Side-chain substitutions in a minibinder against a predicted phage DNA endonuclease VII

The target is a predicted phage DNA endonuclease VII.

Target sequence: MTNELPVLSPLPTINAPGADALSVLRTTEPLARKQLIKIARTSQRAITLLLWKKQGGLCPLCGKEIDIKIPREGVMDHDHDSGEVRGILHRSCNAAEGKVANAAGQWGAKATDYPSIIRWLEAMLVYLKAPGTGYMYPTHKTAEEKHAASLYKRRQQSAKRKAQGPTKVRSMKPKVSE

Starting minibinder sequence: MEELLERLLDENLRRSEAERERDAREAARNGGRPSRAARAHARAFERRDDFLYDQMMYYFVILAQ

Folding the sequences together gives this model.
Amino acid sequence: MTNELPVLSPLPTINAPGADALSVLRTTEPLARKQLIKIARTSQRAITLLLWKKQGGLCPLCGKEIDIKIPREGVMDHDHDSGEVRGILHRSCNAAEGKVANAAGQWGAKATDYPSIIRWLEAMLVYLKAPGTGYMYPTHKTAEEKHAASLYKRRQQSAKRKAQGPTKVRSMKPKVSE
Amino acid sequence: MEELLERLLDENLRRSEAERERDAREAARNGGRPSRAARAHARAFERRDDFLYDQMMYYFVILAQ
């Protein structure tokens, strides 16, 4: 009588269960990366350099280079709801984004959540790019009209200065206007 | 070298998060005073952090000029 199939199983251990379900758990730690890694305060400068390099050294908003050597010029930006870091911005671009979002939320969408603010900003961009109405605002002057008016004013002021000659007495009015 | 520095930084952050949480619980049991091990963890983290920052500055900024 022969053993038809020897049972070749590894010695059971507490930490070595069946291959299918638990081997997925042992290999999925990188795949469970939905949770954020909180940055230690002292590591913020290193993460800033890493993300800046990954962005090609460019600000995502203006597309221009960030001189990362200038203190506080590269600003770590984050989603205020989740805490997730979004990237590195110029100091000025970060400030501009905050002001735009606040104005859009307070005066436009009348909401403080990012989905509402984003929807309103998207509508604003579509609106600004749309064809106009064909009407001109009543007090608007074209570049040609502004130029012609400026030339006329300079010629009038030059003629007045020649007719009056130099004056020694200063008036309360600007010197050029005399 | 960029990939190596990124992996080392990520590993340092993961270790530091777990260590800081453990050390904080231990310190709370000791009246807020960090243990000898907690101080050693903090010093080791600071040394690794300074090294990684300096290497990243050199390879990402200085050599790229």

Every structure and every effect on binding described here comes from computation, and none has been measured in an experiment.

The first step is E46A, in the binder's second helix, where Glu46 has no steady contact with the target. The variant comes out ahead of the starting design in the prediction and becomes the reference, the best design so far, on which the next step is built and against which it is judged. The new alanine rests against target Thr42, and binder Asp49 now touches that threonine too. A small, uncharged side chain probably lets this part of the helix settle closer.

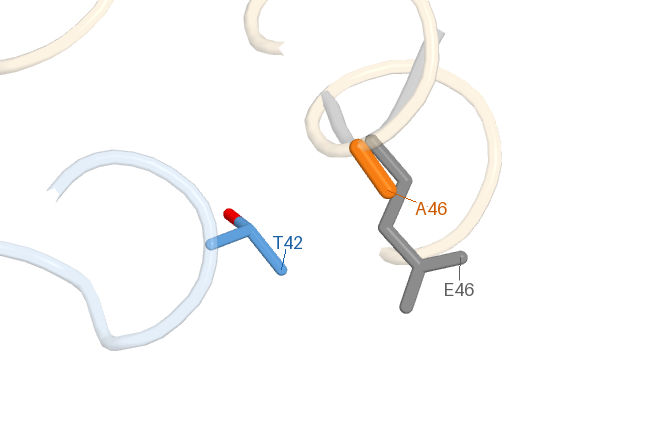
E46A beside target Thr42, with the old side chain in gray, the new one in orange and the target in blue. Here and below, any dashes link polar atoms that lie close in one sampled model; the text goes by what most predictions agree on, which may be fewer bonds.

E6R reverses a charge in the first helix, where binder Glu6 lies against target Leu50 and forms a salt bridge with target Lys54. This substitution is expected to reduce affinity, so Glu6 stays. Arginine still reaches Leu50, but the salt bridge is gone. The likely cost is that an attraction to the lysine has been exchanged for a like charge nearby.

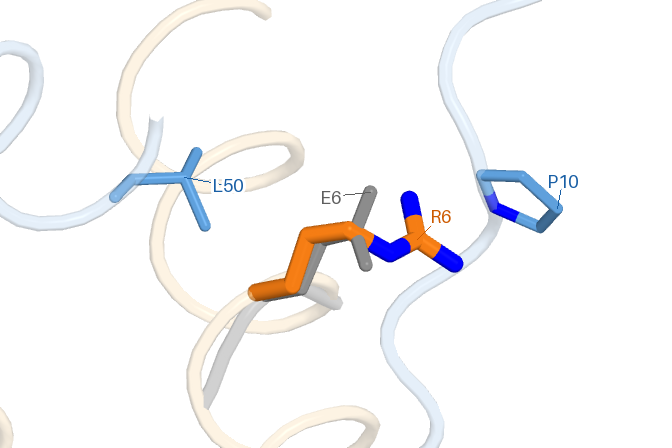
E6R with target Pro10 and Leu50.

L8M+E17A changes two positions in the first helix. Binder Leu8 makes no consistent contact with the target, and binder Glu17 only grazes target Ile37. The pair ranks higher, and both substitutions enter the reference. Met8 likewise has no steady partner, Ala17 brushes target Ile37 and Lys38, and farther away binder Glu2 gains a salt bridge to target Lys53. Alanine favors helices and may fit more easily beside this target loop, but neither substitution is tested alone, so the credit cannot be assigned.

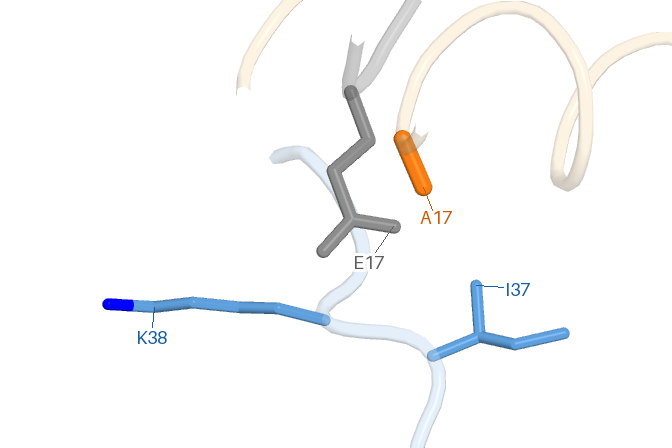
E17A with target Ile37 and Lys38.

R20E replaces a binder arginine that hydrogen-bonds to the backbone of target Lys38 and leans on target Ala40. The variant is expected to be a weaker binder and is set aside. Glu20 finds no lasting contact. Elsewhere the binder gains some packing, but it loses the contacts of its Leu9 with target Leu50 and its Leu13 with target Ile47, along with the Glu2 salt bridge. Arginine can donate a hydrogen bond to a backbone carbonyl, which the shorter, negatively charged glutamate cannot do, and that plausibly loosens the hold on the loop.

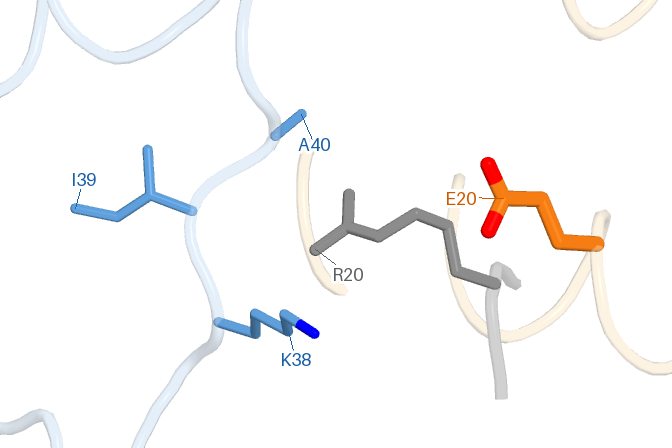
R20E with target Lys38, Ile39 and Ala40.

With E2R, the residue replaced is binder Glu2, which pairs with target Lys53 in the reference. The design comes out behind in the prediction, and the glutamate is retained. Arg2 lies against the lysine but cannot form a salt bridge with it. As at binder position 6, the inference is that the adjacent lysines on this target helix prefer acidic partners.

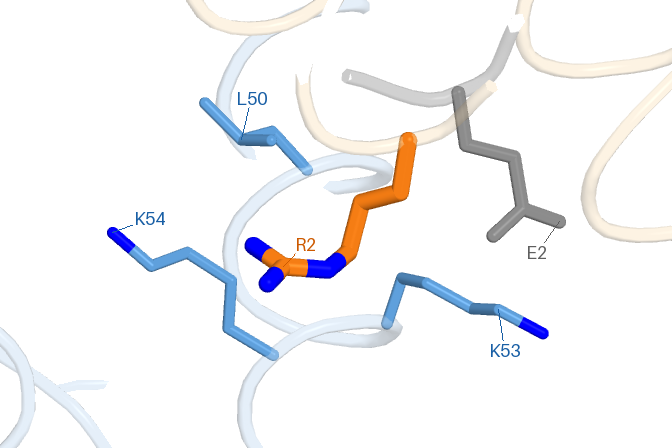
E2R with target Leu50, Lys53 and Lys54.

Q65W alters the binder's C-terminal residue, a glutamine in only glancing contact with target Lys69. It ranks far lower and is not kept. The tryptophan makes no stable contact with the target. A large aromatic ring with nowhere to bury itself may be unfavorable, but the loss of so light a contact does not explain the size of the drop.

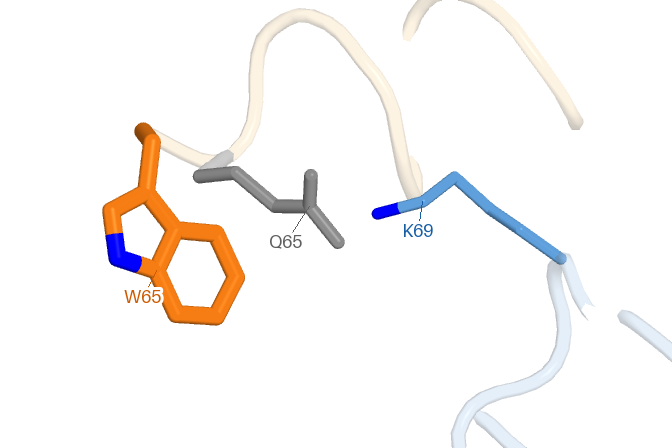
Q65W with target Lys69.

L13V shortens a hydrophobic side chain in the first helix, where binder Leu13 sits against target Ile47. The substitution is expected to enhance affinity greatly, and it joins the reference. Val13 keeps the Ile47 contact and adds target Ile39. Valine is smaller than leucine and branches closer to the backbone, so it probably nests better between these isoleucines. Shape can matter more than size in hydrophobic packing, here apparently enough to outweigh valine's lower preference for helices.

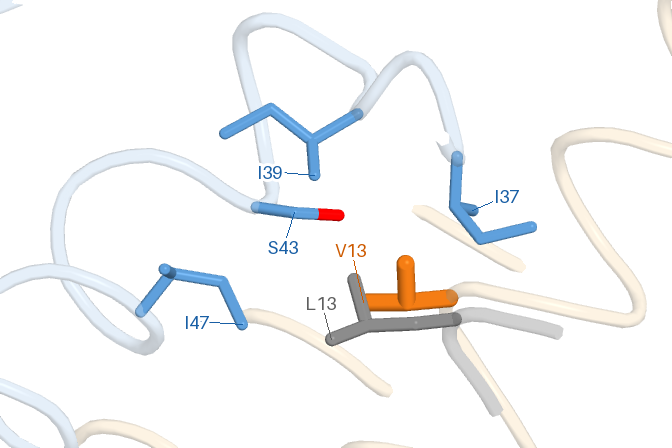
L13V with target Ile37, Ile39, Ser43 and Ile47.

S16L+R20E involves neighboring turns of the first helix. Binder Ser16 just reaches target Ala40, while binder Arg20 touches that alanine and hydrogen-bonds to the backbone of target Lys38. The combination comes out far behind in the prediction, leaving the reference unchanged. Leu16 does pack against Ala40, but Glu20 hardly meets it, and the backbone hydrogen bond disappears. Since R20E also ranks lower by itself, losing the arginine probably accounts for part of the result. The leucine fails to compensate, and its own effect is unknown.

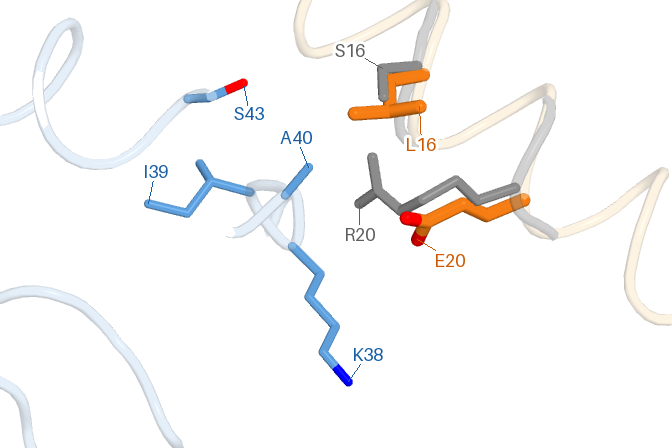
S16L+R20E with target Lys38, Ile39, Ala40 and Ser43.

D54R reverses a charge in the second helix, at a binder aspartate with no regular partner on the target. The variant ranks about level with the reference, which keeps Asp54. The binder shifts in its modelled placement, yet Arg54 does not engage the target either. Compared with the reversals at binder positions 2, 6 and 20, this suggests that charge matters mainly where a side chain has something to interact with.

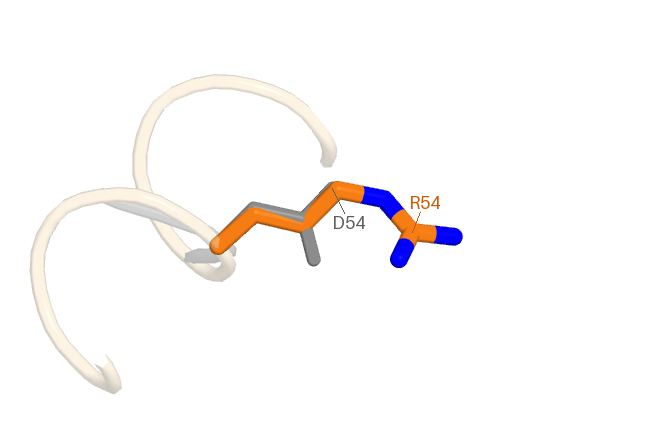
D54R, with no target residue near enough to be drawn.

In L9Y, the outgoing binder leucine nestles against Ala46, Ile47 and Leu50 of the target helix. The result is expected to be a much weaker binder, so Leu9 remains. Tyrosine still touches target Ala46 and Ile47 but no longer meets Leu50. Although binder Glu2 gains packing against target Lys53, binder Val13 loses target Ile47, and target Thr42 loses both its contact with binder Ala46 and its hydrogen bond with binder Asp49. The long, rigid ring probably does not fit here and pushes other parts of both binder helices out of place.

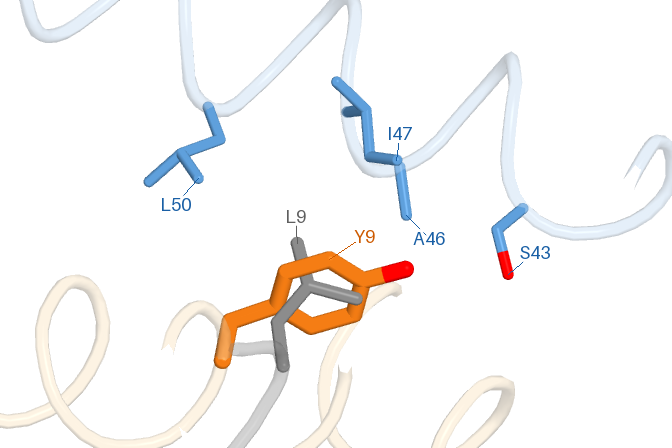
L9Y with target Ser43, Ala46, Ile47 and Leu50.

Q65M returns to the binder's C terminus, where Gln65 hydrogen-bonds to target Lys69 in the current reference. Predicted affinity is essentially unchanged, and the substitution is not carried forward. Methionine lies along the lysine, trading the hydrogen bond for a nonpolar contact. That bond therefore seems replaceable. A slender, flexible side chain such as glutamine or methionine may be able to follow Lys69 in a way that bulky tryptophan cannot.

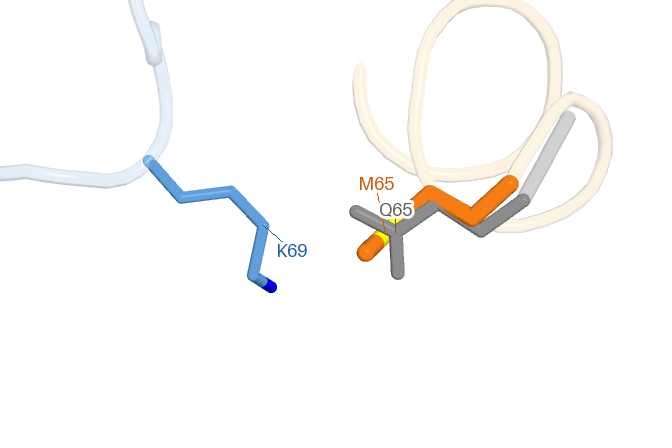
Q65M with target Lys69.

A46D revisits binder position 46, whose alanine rests on target Thr42. This variant ranks lower, and the alanine stays. Asp46 keeps the contact and even hydrogen-bonds to Thr42, but binder Asp49 loses its hydrogen bond to the backbone of target Ser43. Both glutamate and aspartate thus trail alanine here. A carboxylate may be costly to strip of water at this spot, or may repel Asp49 one helical turn away. A new hydrogen bond has to be weighed against what it disturbs.

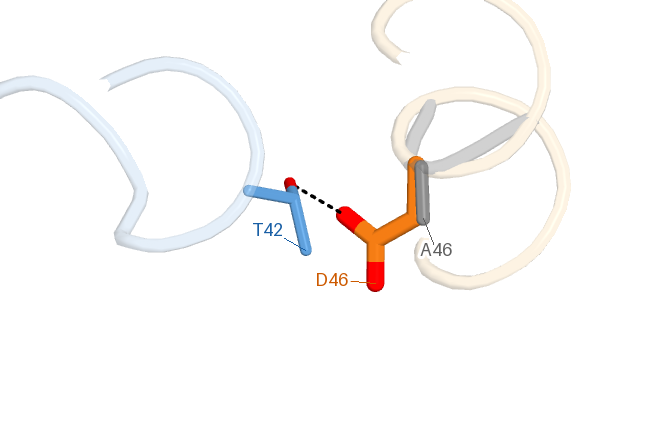
A46D with target Thr42.

L9K+V61Y changes a hydrophobic residue in each helix. Binder Leu9 contacts target Ala46, Ile47 and Leu50, and binder Val61 contacts target Trp52, Ile68 and Lys69. The pair falls far behind in the prediction and is dropped. The variant cannot be placed on the target with confidence, so there are no new contacts to interpret. Burying a lysine's charge among nonpolar groups is a plausible cause, as is crowding by the tyrosine, and this step cannot separate them.

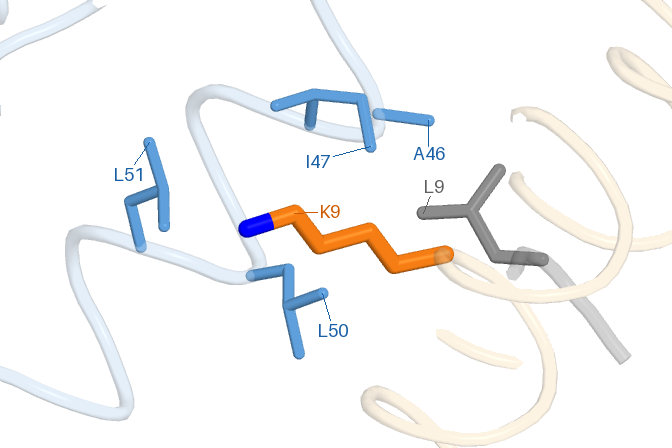
L9K, overlaid on the reference's placement, with target Ala46, Ile47, Leu50 and Leu51.

R14I substitutes for binder Arg14, which lies against target Ile37. A large reduction in affinity is expected, and the reference keeps its arginine. Again no reliable arrangement of the complex emerges, so contacts cannot supply the reason. One possibility is that arginine's long, flexible chain can reach Ile37 while leaving its charge in water, which a short, branched isoleucine cannot imitate.

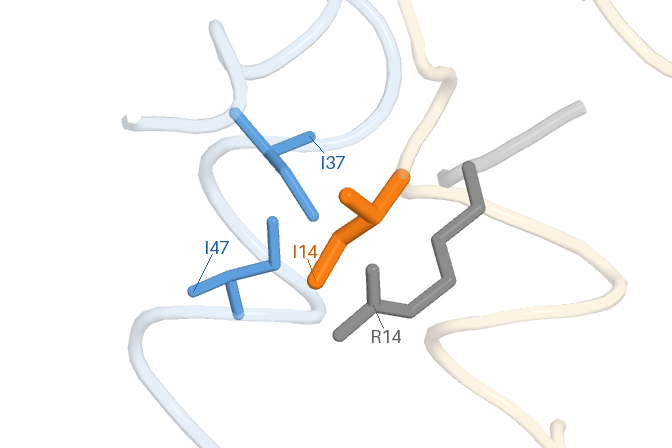
R14I with target Ile37 and Ile47.

F60M exchanges the aromatic ring of binder Phe60, in contact with target Leu50 and Lys53, for a flexible chain. The two designs rank about the same, and Phe60 is kept. Met60 touches Lys53 but not Leu50. The ring and its Leu50 contact appear dispensable, perhaps because binder Glu6, Leu9 and Met56 also cover that leucine.

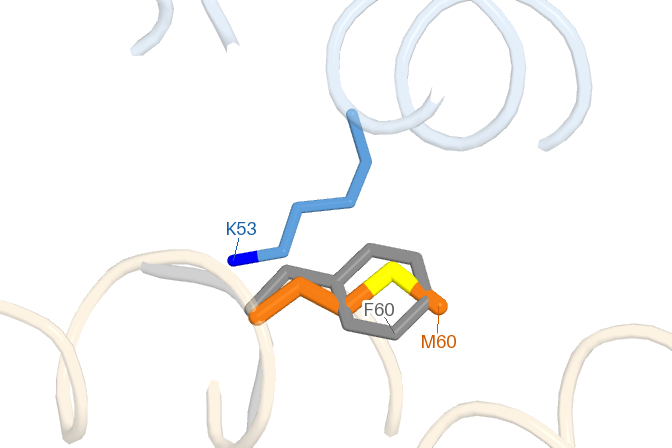
F60M with target Lys53.

The best design overall carries L8M+L13V+E17A+E46A. It ranks far higher than the starting design, and its interface is predicted with confidence.

Its sequence is: MEELLERMLDENVRRSAAERERDAREAARNGGRPSRAARAHARAFARRDDFLYDQMMYYFVILAQ

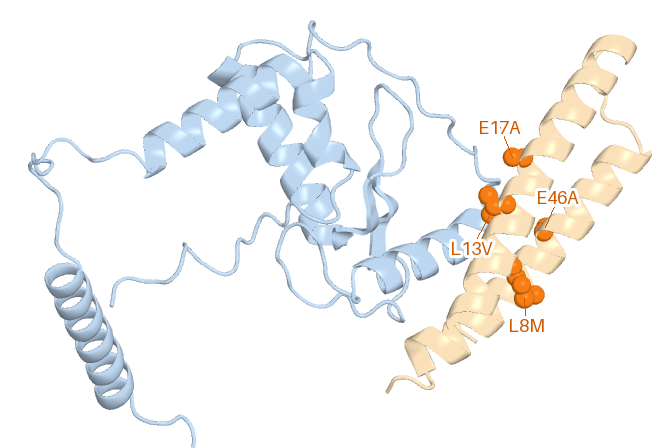
The whole final complex, with the target in pale blue, the binder in pale orange and the side chains that differ from the start as orange spheres.

The predictions favor a binder that lays closely fitting nonpolar side chains along the target helix bearing Ala46, Ile47, Leu49 and Leu50. Leucine suits binder position 9, and valine suits position 13, where it also reaches target Ile39. Binder Tyr53, Met56, Met57 and Val61 extend this surface toward target Trp52 and Ile68, although none is varied alone. Binder position 60 accepts phenylalanine or methionine.

Around that core, the predictions favor glutamates at binder positions 2 and 6, facing target Lys53 and Lys54, and arginines at positions 14 and 20, along the target loop from Ile37 to Ala40. Alanine is preferred at binder position 46, beside the hydrogen bonds from binder Asp49 to target Thr42 and Ser43 and the salt bridge from binder Asp50 to target Arg45. Binder position 54 tolerates aspartate or arginine, and position 65 glutamine or methionine. On the same computed evidence, the binder should avoid reversed charges at positions 2, 6 and 20, an acidic residue at 46, isoleucine at 14, a bulky aromatic at 9 or 65, and lysine at 9 combined with tyrosine at 61.